Substitutions in a nanobody against a DUF892 domain-containing protein

Target, a DUF892 domain-containing protein from Alphaproteobacteria: MAIYRLLQNSPLSPEEITILTDAYERTLRALCLVDRNDPITDLIAKKIIELEQRGVREAKQLSALAIQELGVSPP

Starting nanobody: QLQLVESGGGLVQAGGSLRLSCTASGRPDGMGWFRQGPGKEREFVALILWSNGITYYADSVKGRFTISRDNAKNTLYLQMNSLKSEDTAVYYCAAGRNKIYGGSYFGYWGKGTRVTVSS

The two are predicted to dock like this:
Amino acid sequence: MAIYRLLQNSPLSPEEITILTDAYERTLRALCLVDRNDPITDLIAKKIIELEQRGVREAKQLSALAIQELGVSPP
Amino acid sequence: QLQLVESGGGLVQAGGSLRLSCTASGRPDGMGWFRQGPGKEREFVALILWSNGITYYADSVKGRFTISRDNAKNTLYLQMNSLKSEDTAVYYCAAGRNKIYGGSYFGYWGKGTRVTVSS
């Protein structure tokens, strides 16, 4: 899974990791992406991590901003 | 329907360069290149998001291949440098729009262009 691979050996707390993985899963559901090996999922994971580094701390907000900044639309 | 037409494939010697092009019949949200080598599964090569220019590369091509686009022409490019025999494949152009179809981002595909790297 793209986001778990990117968070491997991360200094983040378990709570922070849970927020990031929840945001990732929310984004895949919102975009109706079922293929976890689709290369767009790597971009989604990276964007979510970047947003958290910029101070966004809530999974729904992380998901909405990732969709907006990547320029993808839900069906 | 979004139609994609690749061009630029051919025979090239190892260490050489080749540039692929793909023209889309309308504006995509993102485009990418995939490839399928002899006896192998199709694999991702690179992608670029159309509005913001964000790129992503497979590790096997990073540093050697450069993806780019010309927004005005709806055209995607792949500059392939330092080619190796392992790069021999049919290269497919793929595109997504602001609708995700069937659970995959890339819903539109070209017919492919063959690249052969000889030693």

The site combines a hydrophobic surface (target L31, L33, P39, I40, L43, L70 and V72) with acidic residues (target D35, D38 and D42), spread over helices and loops. At the start, binder F34, F44 and L47 surround target P39, binder L49 and I54 meet target L43, and binder G103 shares a backbone hydrogen bond with target V34.

Numbering is sequential along each chain and follows no antibody scheme, and all substitutions are in the binder. Binding has not been measured; every structure and outcome here is a computed prediction.

1. Gain, loss or no change from N98W+S104F? Result: A large predicted loss. Binder N98 rests against target S73, while binder S104 grazes target L33, D35 and D38. With both aromatics installed, the nanobody cannot be placed reliably, and this round alone cannot say which is responsible.

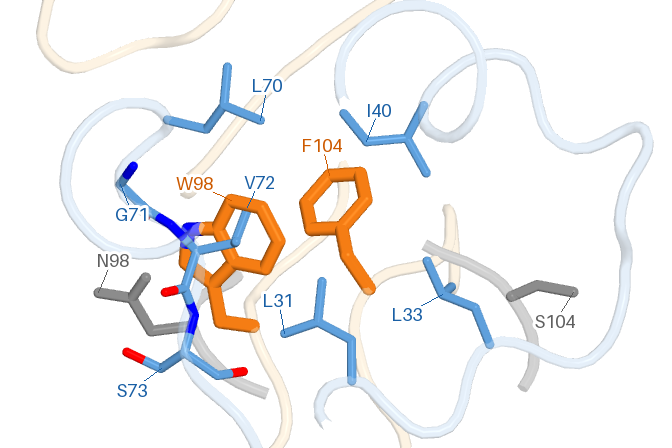
N98W+S104F near target L31, L33, I40 and S73, with old side chains gray, new ones orange and target residues blue. Dashes in these pictures mark polar contacts in a single prediction; the description keeps to bonds found in a majority of the models.

2. Would L47W be expected to make binding worse or better? Result: Far worse. Binder L47 lies against target P39 and L43, and the variant has no dependable pose. Tryptophan may be too bulky for a spot shared with binder F34 and F44.

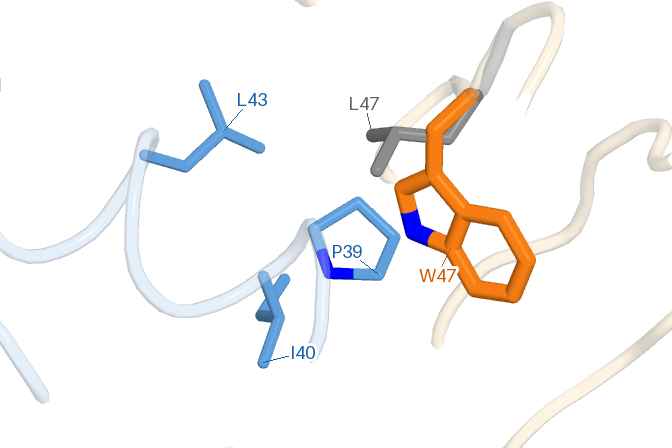
L47W with target P39, I40 and L43.

3. If Y105G were adopted, would it be worth keeping? Result: No, predicted binding declines sharply. Binder Y105 contacts target I40 and V72, and its backbone hydrogen-bonds to target D38. No convincing complex emerges with glycine, which removes the ring and probably loosens the loop.

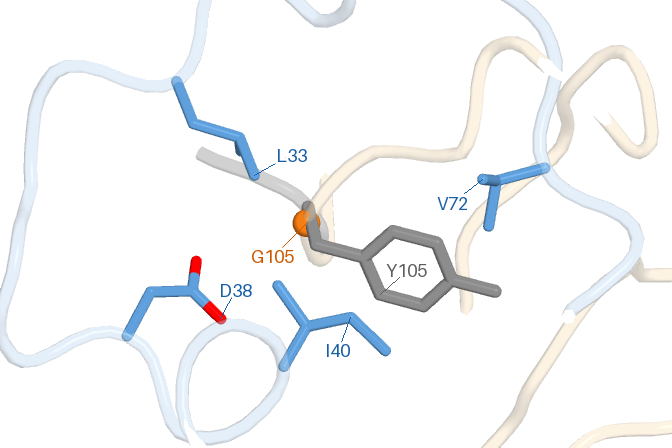
Y105G with target L33, D38, I40 and V72.

4. Is N98W alone an improvement or a regression over the starting design? Result: A large predicted improvement, and it becomes the current lead. Binder position 98 trades target S73 for L31, I40, L70 and V72, a hydrophobic cluster that plausibly suits the broad indole ring. Binder K99 also gains contact with target L31, and binder F106 with target P39. By comparison, S104F appears to be the damaging substitution in round 1.

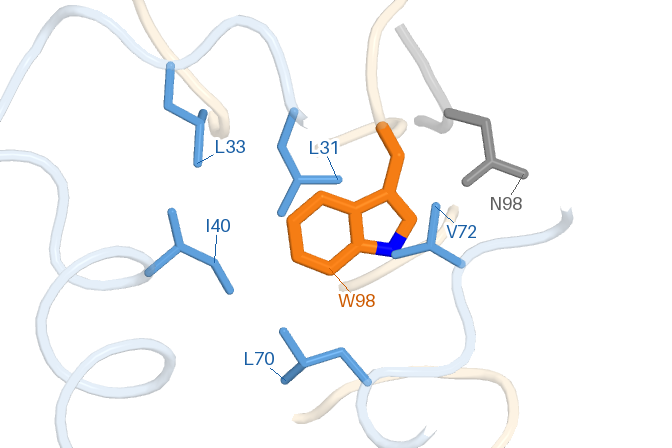
N98W with target L31, I40, L70 and V72.

5. Does K99Y make the nanobody bind better? Result: Yes, predicted binding goes up, and K99Y joins the current lead. Lysine touches target L31; tyrosine keeps that contact and adds target V72 and P75. The ring's wider nonpolar coverage seems to outweigh binder W98 losing touch with target L70.

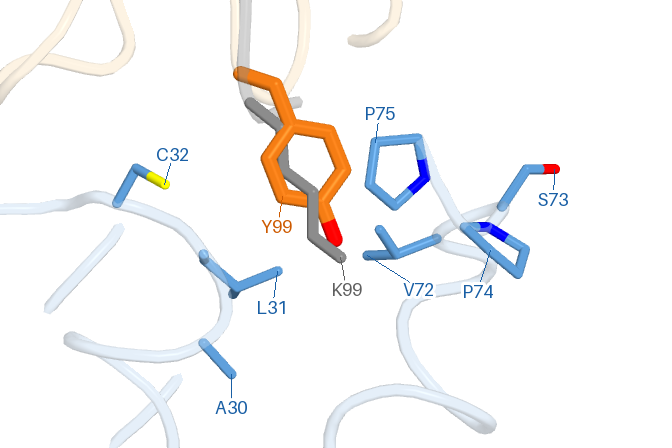
K99Y with target L31, V72 and P75.

6. With Y56F+S104G swapped in, does the binder hold on any differently? Result: Yes, its predicted hold is much weaker. Binder Y56 hydrogen-bonds to target D42 and leans on D42 and K46, but the variant cannot be positioned with confidence. Losing the hydroxyl, adding flexibility at binder position 104, or both could be the cause.

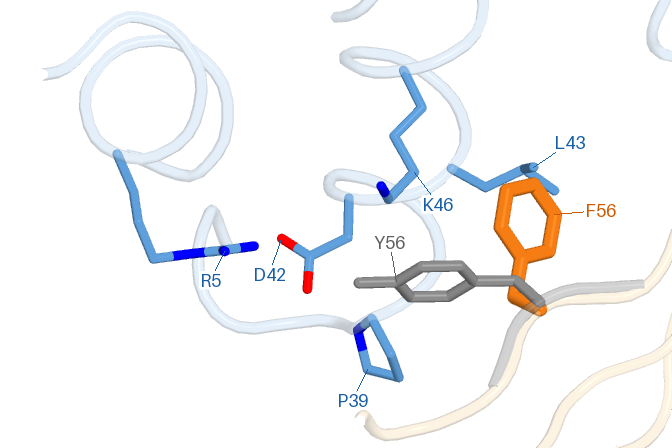
Y56F with target D42, L43 and K46.

7. Gain, loss or no change from W98F+S104Y? Result: A large predicted loss. Binder W98 spans target L31, I40 and V72, whereas the variant has no trustworthy placement. The smaller ring may cover less, and tyrosine may crowd target D35 and D38, echoing S104F, but the effects cannot be separated.

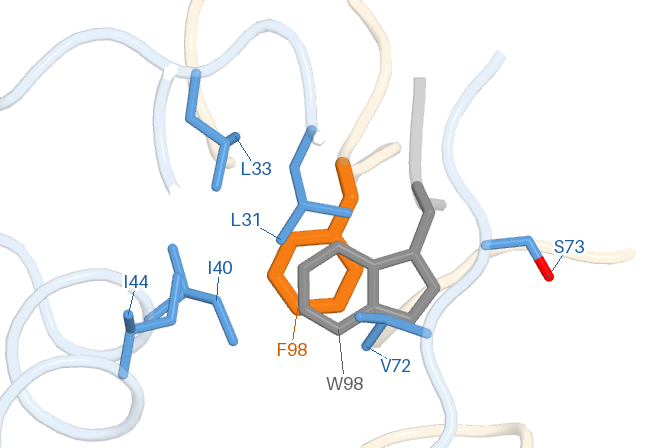
W98F with target L31, I40 and V72.

8. Hypothetically, would Y99D make binding worse or better? Result: Far worse, by prediction. The tyrosine's contacts with target L31, V72 and P75 vanish, and aspartate finds no lasting partner. Binder F106 also loses its backbone hydrogen bond to target D38. A short, charged side chain seems poorly matched to this nonpolar patch.

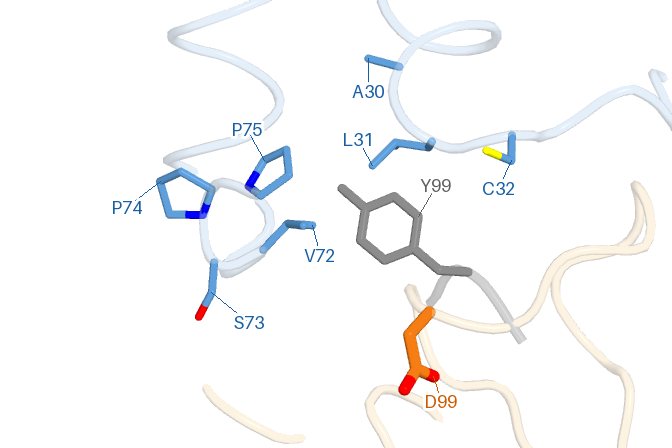
Y99D with target L31, V72 and P75.

9. Would L49I+Y99I be worth keeping? Result: No, modelled binding falls steeply. Binder I49 keeps target L43 but gives up L70, which binder I54 picks up. Binder I99 holds none of the tyrosine's contacts. Hydrophobicity without the same shape and reach may be insufficient, though neither substitution can be blamed alone.

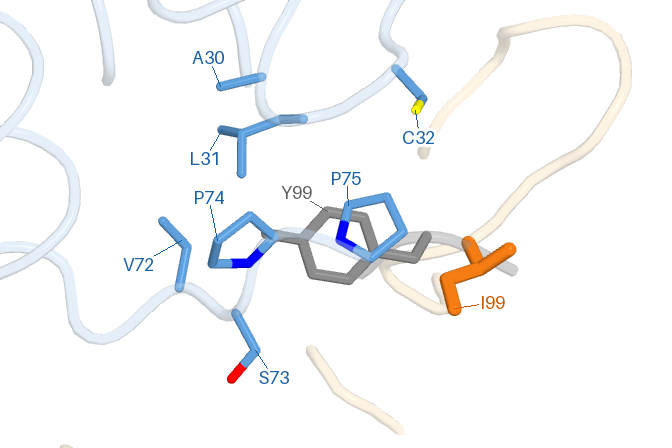
Y99I with target L31, V72 and P75.

10. Is W98G an improvement or a regression over the current lead? Result: A large predicted regression. Glycine forms a backbone hydrogen bond with target S73 but abandons target L31, I40 and V72. Binder Y99 shifts from target V72 to S73, binder L47 loses target I40, and binder F106 loses its bond to target D38. Although binder Y105 gains target V72, the pattern suggests that the indole also steadies its neighbours.

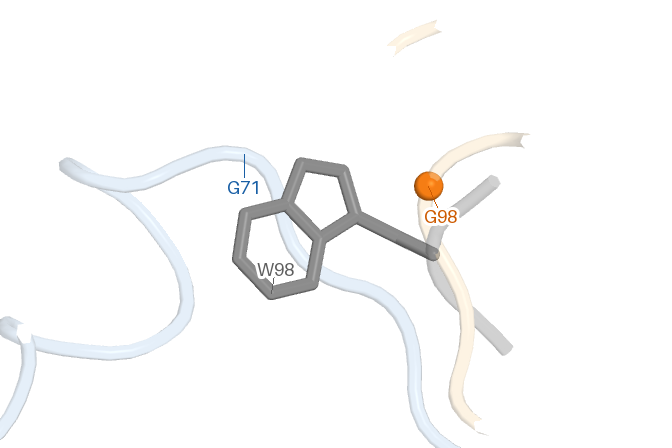
W98G with target G71.

11. Does W98R make the nanobody bind better? Result: No, it is predicted to bind much worse. Arginine lies against target S73 instead of the hydrophobic cluster, probably because its charge is costly to bury. Binder L47 also parts from target I40, and binder Y99 from target L31 and V72.

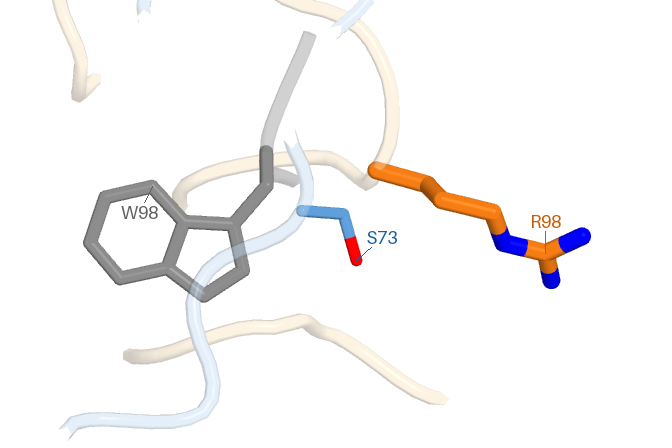
W98R with target S73.

12. If we swap in Y56E, does the binder's hold change? Result: Yes, its computed hold weakens. Glutamate keeps contact with target K46 and forms a salt bridge to it, but the tyrosine's packing and hydrogen bond with target D42 are gone. Binder K62 also ends up near the like-charged target K46. These costs apparently exceed the salt bridge's benefit.

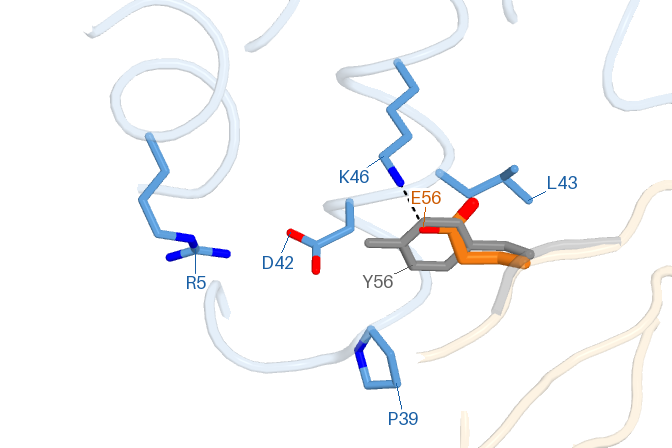
Y56E with target D42, L43 and K46.

13. Gain, loss or no change from L49Y+Y99M? Result: A large predicted loss. In the current lead, binder L49 meets target L43 and L70, and binder Y99 covers target L31, V72 and P75. The variant yields no reliable arrangement, so crowding at 49 and the missing ring at 99 both remain possible explanations.

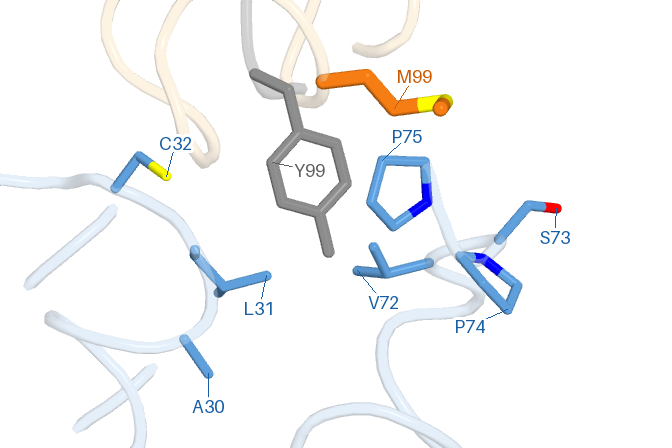
Y99M with target L31, V72 and P75.

14. Would Y105F+G107N be expected to make binding worse or better? Result: Better, and both enter the current lead. Binder F105, like the tyrosine, touches target I40 and hydrogen-bonds through its backbone to target D38. Binder position 107 has no consistent target contact before or after. The contacts do not explain the gain or show which substitution supplies it.

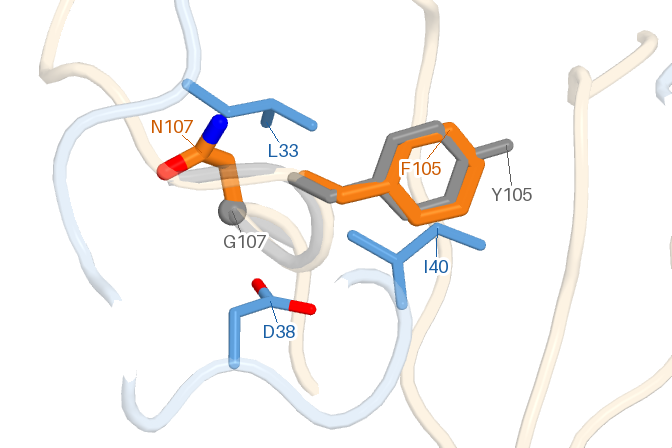
Y105F+G107N with target L33, D38 and I40.

15. If N52V were adopted, would it be worth keeping? Result: Not especially; predicted binding barely changes, and N52 stays. Asparagine hydrogen-bonds to the backbone of target E69 and L70, whereas valine nestles against target L70. The nonpolar contact may roughly offset the lost bonds.

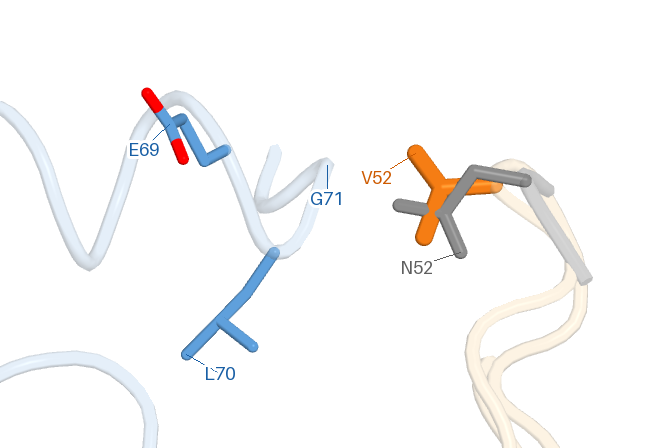
N52V with target E69, L70 and G71.

16. With F105 and N107 now in the binder, is W98R an improvement or a regression? Result: A large predicted regression, as before. Arginine leaves target L31, I40 and V72 and only brushes S73. Binder Y99 loses target L31 and V72, and binder S104 loses a hydrogen bond to target D35. Charge again seems unsuited to this cluster.

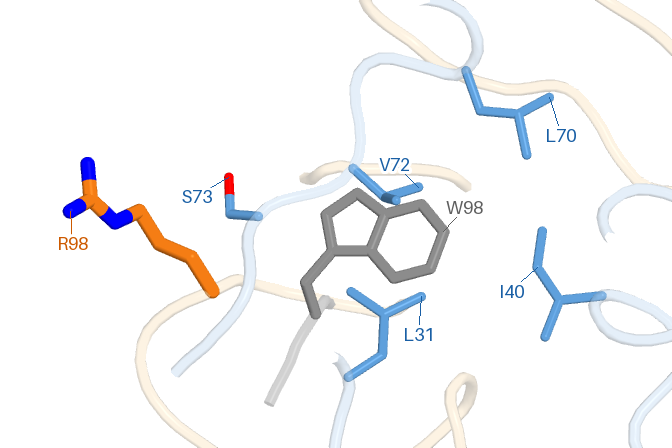
W98R with target L31, I40, V72 and S73.

The best design overall is N98W+K99Y+Y105F+G107N, which has a confidently modelled interface and is predicted to bind far better than the start.

Final nanobody: QLQLVESGGGLVQAGGSLRLSCTASGRPDGMGWFRQGPGKEREFVALILWSNGITYYADSVKGRFTISRDNAKNTLYLQMNSLKSEDTAVYYCAAGRWYIYGGSFFNYWGKGTRVTVSS

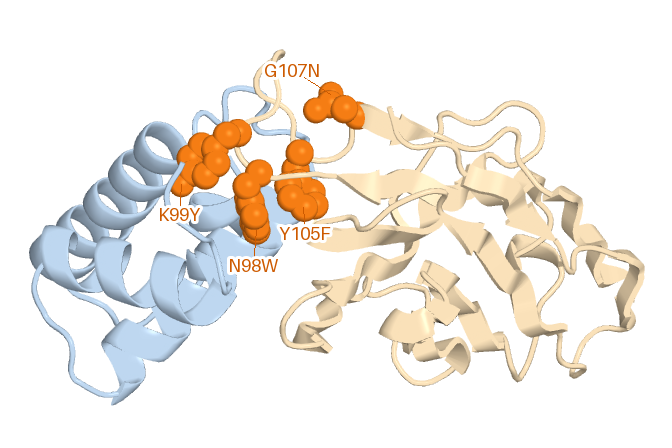
The whole final complex, with the target pale blue, the binder pale orange and the side chains that differ from the start as orange spheres.

For this target, the predictions favor large aromatics over the hydrophobic surface: binder W98 on target L31, I40 and V72, and binder Y99 on target L31, V72 and P75. They also favor a ring at binder position 105 against target I40, leucine at binder 47 and probably 49, and tyrosine at binder 56 beside target D42 and K46. Binder residues 103 to 106 supply hydrogen bonds, mostly through their backbone, to target V34, D35 and D38, and serine looks safest at 104. Binder position 52 accepts either asparagine or valine.

In the binder, the predictions argue against glycine at 98 or 105, arginine at 98, aspartate at 99, glutamate at 56, and bulky rings at 47 or 104.